Engineer: The target is an AMP-binding protein from Moraxellaceae: RLTYKALQDEVNAFACSLLKLGLKKGDRLAIWSPNCVEWTITQFAAFKAGIILVNLNTAYKSHELEYVLNKVSCKGLIIASQFKTTDYQELLTKIAPELTTCTDKVLSSERLPHLKFVIKIDDQQHTGIYRFSDLLTTPTSEQLEQLKQLARQLQFDETINIQFTSGTTGNPKGTMLTHHTILN

The starting minibinder is: SDSEDESIRRFLAFARSVLAFLRANPDAVDEDFIDALLEFAEDEFEDSDEEFKRRLKREVKNLVDEYLNQ

Predicted structure:
Amino acid sequence: RLTYKALQDEVNAFACSLLKLGLKKGDRLAIWSPNCVEWTITQFAAFKAGIILVNLNTAYKSHELEYVLNKVSCKGLIIASQFKTTDYQELLTKIAPELTTCTDKVLSSERLPHLKFVIKIDDQQHTGIYRFSDLLTTPTSEQLEQLKQLARQLQFDETINIQFTSGTTGNPKGTMLTHHTILN
Amino acid sequence: SDSEDESIRRFLAFARSVLAFLRANPDAVDEDFIDALLEFAEDEFEDSDEEFKRRLKREVKNLVDEYLNQ
Repeated sequence: RLTYKALQDEVNAFACSLLKLGLKKGDRLAIWSPNCVEWTITQFAAFKAGIILVNLNTAYKSHELEYVLNKVSCKGLIIASQFKTTDYQELLTKIAPELTTCTDKVLSSERLPHLKFVIKIDDQQHTGIYRFSDLLTTPTSEQLEQLKQLARQLQFDETINIQFTSGTTGNPKGTMLTHHTILN
Repeated sequence: SDSEDESIRRFLAFARSVLAFLRANPDAVDEDFIDALLEFAEDEFEDSDEEFKRRLKREVKNLVDEYLNQ
């Protein structure tokens, strides 16, 4: 079990790793996972790095996944191994078979043209996919300072999260969340 | 100050958004996240003055209480 300090250290490490993967302030990162500590780490790391996190409904299938990833132009996707009987990597591979040959972990998919990398919460290594635990390396002091300076520059009126709801007739509906819509 | 008010608003918008997601997706609910949210607020703004930290902690606790009572 993680100590309180270890959780914060991992949050900072992951935030720095997200920046090293090429995410910038305002870029979209999606997470498709039931509850786990990695989900919590991701929420806080995205907040610190100014990354717009898209929380995906755990019950989505390939259609909803493809729609959402393209609708908001997600650059990165974090997946758990499964939810109930659904294998998330299998569903993603149906949309992006290029993942199986992506040895440098830089994805170039015809159906998901914006998605550049995938991270998986799994103890095993998978071709074309970053392992979540490998992205928790201790950052340098310079990387931590860069993260702190980024956090000071974040504007409150920027999009913080994108939420999707079940549509009554088809595709999920997205809602951008800013301080102007919540606190005023 | 205006800068501190904006920082509190940004954090509260984040917290409200995540709590709303958890309410809508009960399979994702994790009591450990609630505790972590409170601790994250304290750590992210550890260097802020005591009035700011007190305000933030109060507002985050209010959001959490609102979430737990629905």

Analyst: Every structure and binding outcome here is a computed prediction, not a measurement.

Engineer: Binder Phe14 rests against target Gln43, Phe44, Phe47 and Ile160, while binder Glu39 grazes target Tyr4. Which way does predicted binding move with F14I/E39L?

Analyst: Sharply downward. Leu39 meets target Tyr4, but Ile14 keeps only Phe47 and Ile160. The smaller side chain probably underfills this aromatic patch.

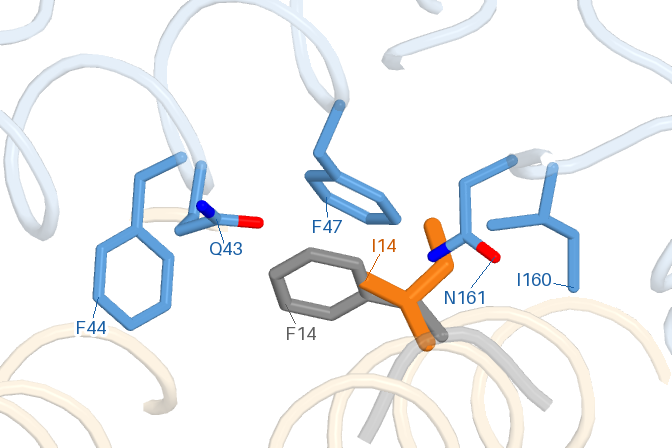
F14I near target Gln43, Phe44 and Phe47, with the old side chain gray, the new orange and target residues blue. These views use one predicted model apiece and draw its polar contacts as dashes; some don't hold up in repeat predictions, and the text doesn't count them.

Engineer: Binder Phe33 contacts target Trp39, Thr40, Gln43 and Phe44; binder Phe40 contacts target Phe44, Phe47 and Lys48. True or false: F33M/F40L barely changes predicted binding.

Analyst: False; it deteriorates badly. The binder shifts, leaving Met33 on target Asn35 and Leu40 on Tyr4, Leu7, Gln8 and Phe44. Flexible aliphatic chains seem poor substitutes for these rings.

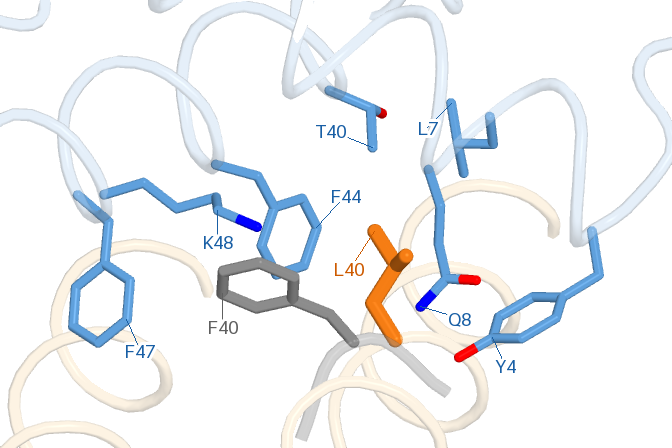
F40L near target Tyr4, Phe44 and Phe47.

Engineer: Binder Ala28 and Glu39 skim target Asn35 and Tyr4, respectively. Is predicted binding better or worse with A28Q/E39F?

Analyst: Most likely neither. Gln28 hydrogen-bonds to target Asn35 and the Ser33 backbone, and Phe39 leans on Tyr4. Losses elsewhere, including binder Phe40's contact with target Phe47, may cancel that.

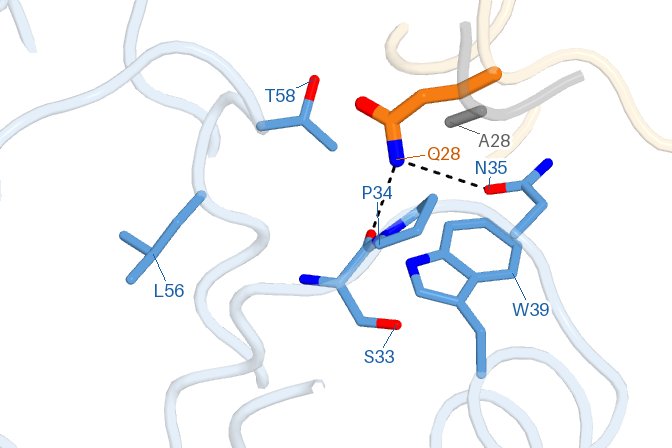
A28Q near target Ser33, Asn35 and Thr58.

Engineer: Binder Phe21 touches target Trp39, Asn55 and Leu56; binder Ser3 and Asp49 have no lasting contacts. Where does S3W/F21H/D49S take predicted binding?

Analyst: Upward, making this mutant the baseline. Trp3 reaches target Gln155 and Phe156, His21 keeps Trp39 and Asn55, and Ser49 stays free. Extra buried surface at the start of the first helix may help, though no replacement is isolated.

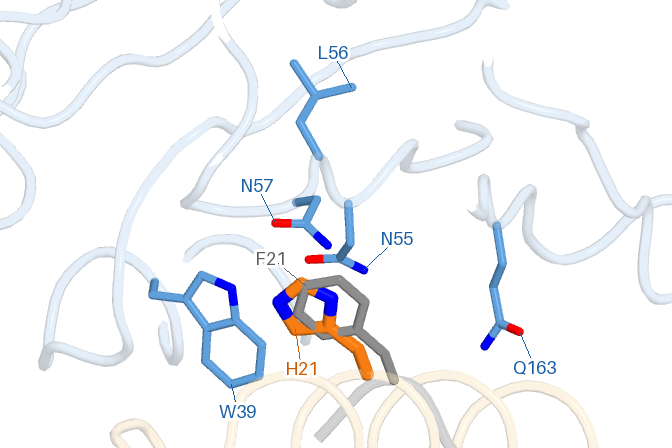
F21H near target Trp39, Asn55 and Leu56.

Engineer: Binder Ser17 hydrogen-bonds to target Asn161, and binder Phe40 sits against target Tyr4, Phe44, Phe47 and Lys48. True or false: S17A/F40M leaves predicted binding about level.

Analyst: False; it falls steeply. Ala17 lacks the hydroxyl for that bond, and Met40 contacts target Gln8, Val11 and Phe44, abandoning Phe47. Either loss could matter.

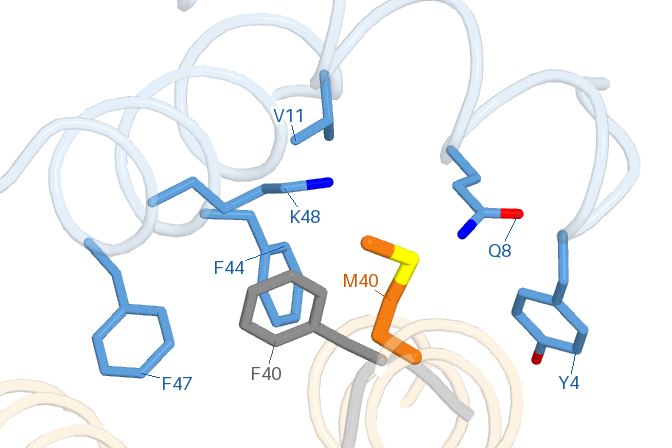
F40M near target Gln8, Phe44 and Phe47.

Engineer: Binder Ser7 has no regular partner, and binder Asp35 forms a salt bridge with target Arg1. Does S7G/D35Y strengthen or weaken predicted binding?

Analyst: It most likely weakens it. Neither new residue holds a contact. The salt bridge disappears, and glycine may loosen the first helix.

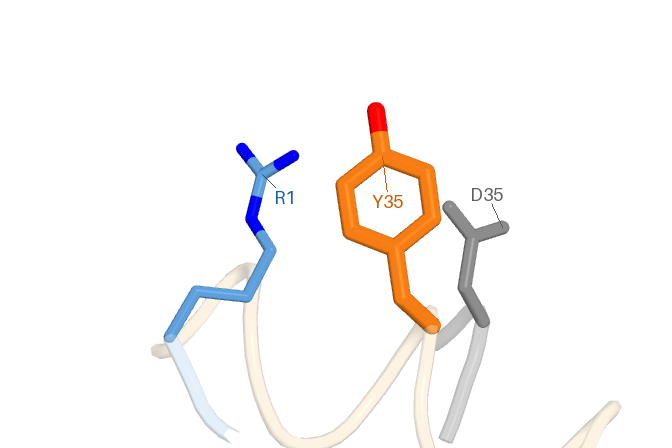
D35Y near target Arg1.

Engineer: Binder Glu6 hydrogen-bonds to target His179, Val18 touches target Trp39, and Asp32 brushes target Arg1 and Leu2. Which direction does predicted binding go with E6D/V18T/D32E?

Analyst: Downward. Asp6 trades that bond for contact with target Phe156, Thr18 meets Trp39 and Gln43, and Glu32 meets Val37. The binder's second helix also loses several contacts with target Tyr4, a possible cause.

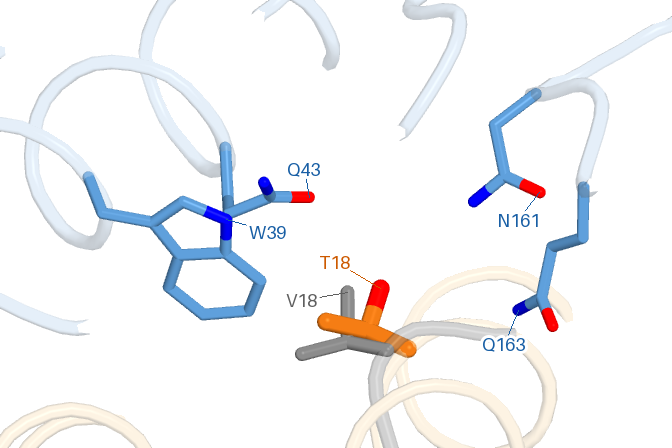
V18T near target Trp39 and Gln43.

Engineer: Binder Asp30 grazes target Asn35. Binder Asp43 bonds to target Tyr4, Gln8 and Lys5, while binder Glu44 touches target Phe47 and pairs with Lys48. True or false: D30L/D43E/E44R has little predicted effect.

Analyst: False; modelled binding drops heavily. Leu30 finds no partner, Glu43 takes over target Lys48, and Arg44 reaches Ala151. Binder Arg10 loses its bond to the target Phe47 backbone. Placing a positive charge near Lys48 may be costly.

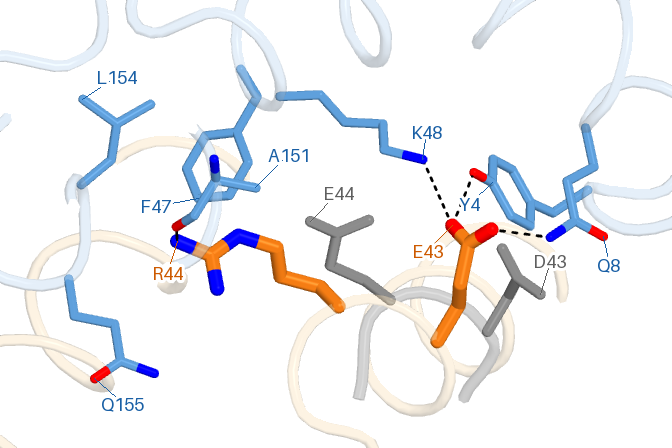
D43E/E44R near target Tyr4, Lys48 and Ala151.

Engineer: Binder Phe14 and Phe40 share target Phe44 and Phe47, and binder Ala28's backbone bonds to target Asn35. Is F14R/A28L/F40I predicted to bind better or worse?

Analyst: Far worse, with no reliable placement on the target. Removing both rings and bringing a charge to their hydrophobic patch plausibly disrupts the core.

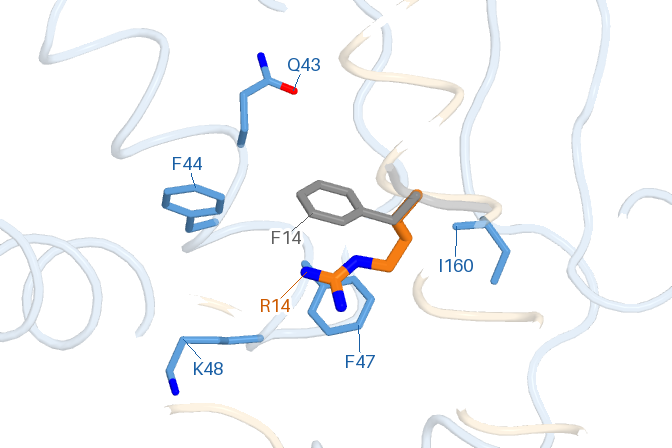
F14R overlaid on the baseline's pose, near target Phe44 and Phe47.

Engineer: From those same Phe14 and Ala28 contacts, where does F14G/A28S send predicted binding?

Analyst: Steeply downward, and the binding position is uncertain. Glycine offers no side chain to cover target Phe44 and Phe47, which seems likelier to matter than the modest loop change.

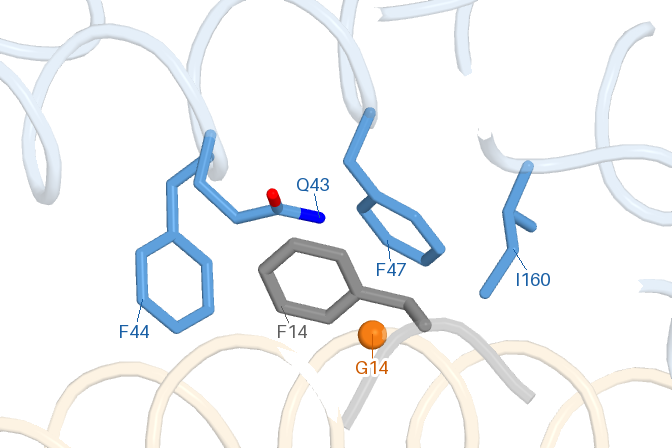
F14G near target Gln43, Phe44 and Phe47.

Engineer: Binder Ala20 skims target Gln163, and binder Glu39 touches target Tyr4 and bonds to its backbone. True or false: A20I/E39I hardly alters predicted binding.

Analyst: True. Ile20 only grazes target Ile182, while Ile39 contacts Tyr4 and Leu7. Hydrophobic contact may offset the lost hydrogen bond.

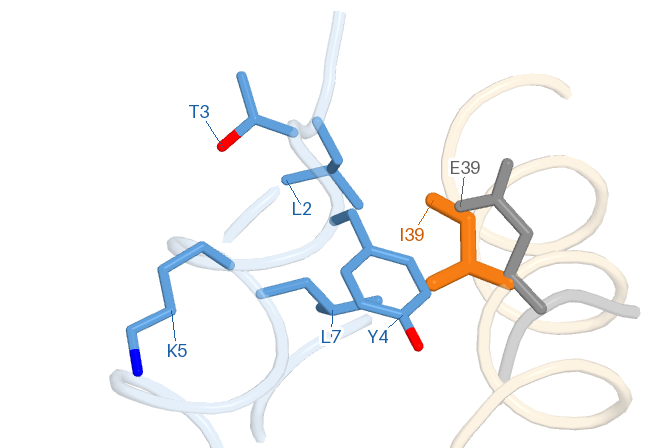
E39I near target Tyr4 and Leu7.

Engineer: Binder Phe14 covers target Gln43, Phe44 and Phe47, Ser17 bonds to target Asn161, and Asp43 to target Tyr4, Gln8 and Lys5. Does F14I/S17H/D43V help or hurt predicted binding?

Analyst: It hurts greatly, and no dependable complex emerges. Every mutant lacking binder Phe14 has fared badly, though always with other replacements. Here histidine could also crowd the serine's site, and valine cannot make the aspartate's polar bonds.

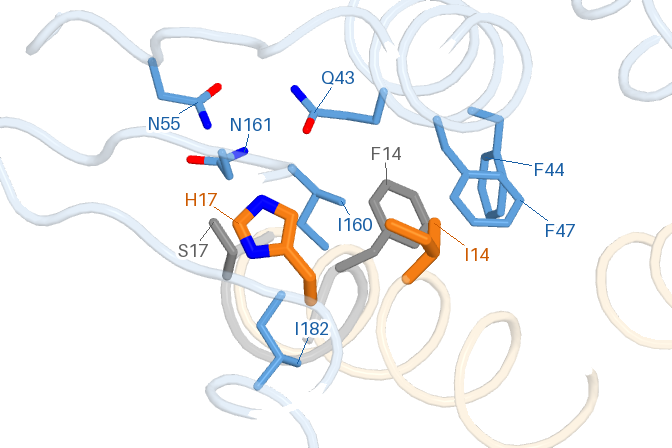
F14I/S17H near target Phe44, Phe47 and Asn161.

Engineer: Binder Asp32 brushes target Arg1 and Leu2, and binder Ala36 touches target Tyr4 and Phe44. Which way does D32E/A36L move predicted binding?

Analyst: Upward, giving a new baseline. Glu32 bonds to the target Leu2 backbone, and Leu36 adds Thr3 and Leu7 to the alanine's contacts. Leucine probably fills spare hydrophobic space. D32E also appeared in a weaker mutant, but its own contribution is unresolved.

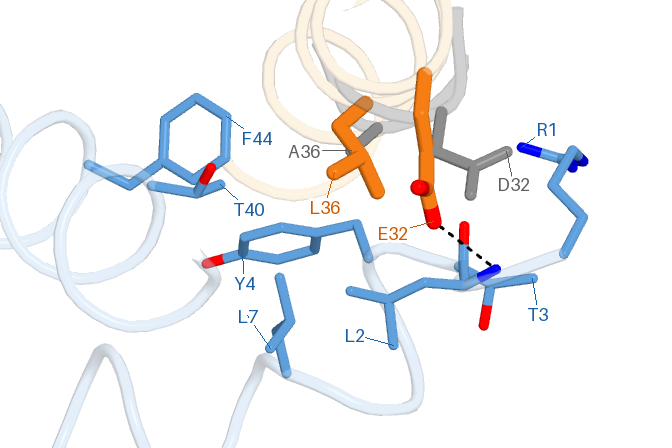
D32E/A36L near target Leu2, Tyr4, Leu7 and Phe44.

Engineer: Binder Trp3 lies on target Gln155 and Phe156, which binder Glu6 only skims, and binder Val18 touches target Trp39. True or false: W3L/E6R/V18P leaves predicted binding nearly unchanged.

Analyst: False; it improves, and this becomes the baseline. Leu3 and Arg6 keep similar contacts, Pro18 adds target Gln43, and binder Ser17 now bonds to target Asn55. Proline usually strains a helix, and these contacts don't clearly explain the gain.

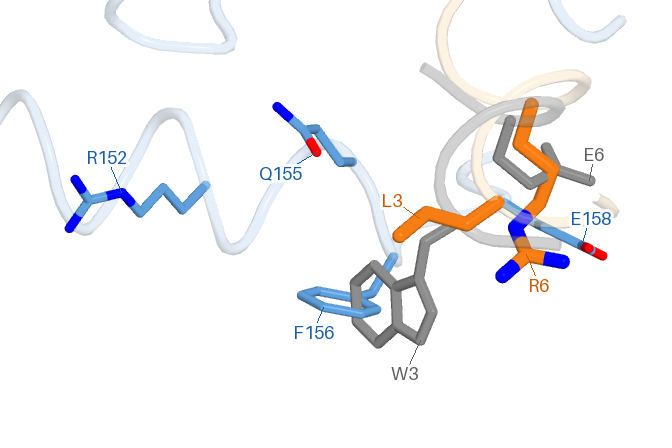
W3L/E6R near target Gln155 and Phe156.

Engineer: Binder Asp27 and Phe45 lack steady partners, while binder Glu39 pairs with target Arg1 and bonds to the Tyr4 backbone. Is predicted binding better or worse with D27E/E39A/F45Y?

Analyst: Most likely neither, so the baseline stands. Glu27 and Tyr45 merely graze target Lys84 and Phe47, and Ala39 still touches Tyr4. Binder Glu39's polar bonds appear dispensable.

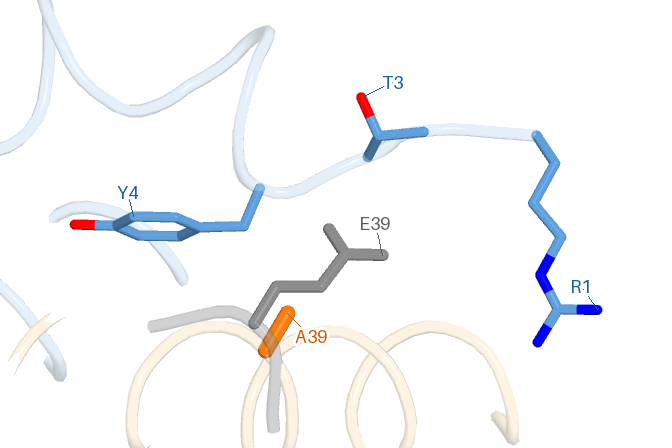
E39A near target Arg1 and Tyr4.

Engineer: Binder Ser17 bonds to target Asn55, His21 touches target Trp39 and Asn55, and Phe33 spans target Trp39, Thr40, Gln43 and Phe44. Where does predicted binding go with S17Y/H21W/F33A?

Analyst: Far downward, without a trustworthy docked arrangement. The larger rings may crowd target Asn55, while alanine probably leaves a cavity.

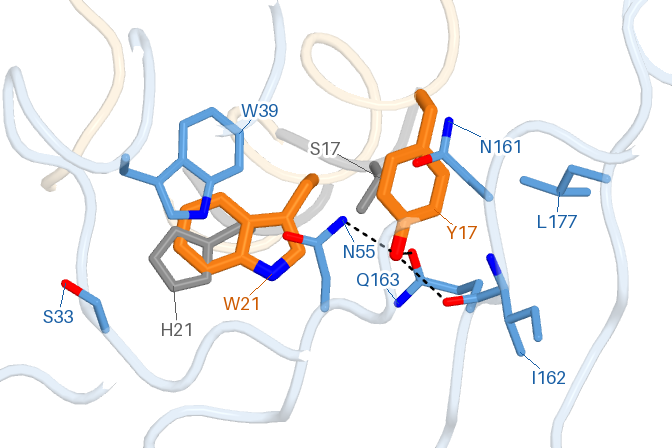
S17Y/H21W near target Trp39, Asn55 and Asn161.

Engineer: Which design comes out best, and what does this target want?

Analyst: The best carries S3L/E6R/V18P/F21H/D32E/A36L/D49S, with a confidently modelled interface and far better predicted binding than the start: SDLEDRSIRRFLAFARSPLAHLRANPDAVDEEFIDLLLEFAEDEFEDSSEEFKRRLKREVKNLVDEYLNQ

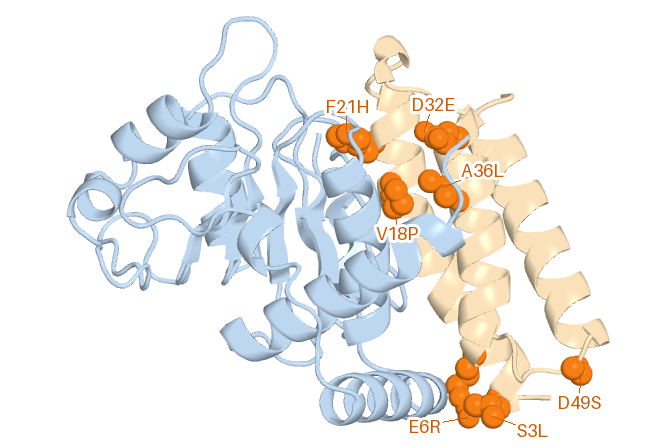
The final complex, with the target pale blue, the binder pale orange and changed side chains as orange spheres.

The predictions favor phenylalanines at binder positions 14, 33 and 40, covering target Trp39, Phe44 and Phe47. They also favor leucine at 36 beside target Tyr4 and Leu7, and a hydrophobic residue at 3 against target Phe156. Around that core, the best design keeps small, polar Ser17 and moderately sized His21 near target Asn55, Arg10 bonded to the target Phe47 backbone, and acidic residues at 32, 35, 43 and 44. Binder position 39 tolerates varied side chains.

Because replacements came in groups, individual roles remain inferences. The predictions argue against giving up the core rings, adding bulk at 17, removing the acid facing target Arg1 at 35, or putting a positive charge near target Lys48.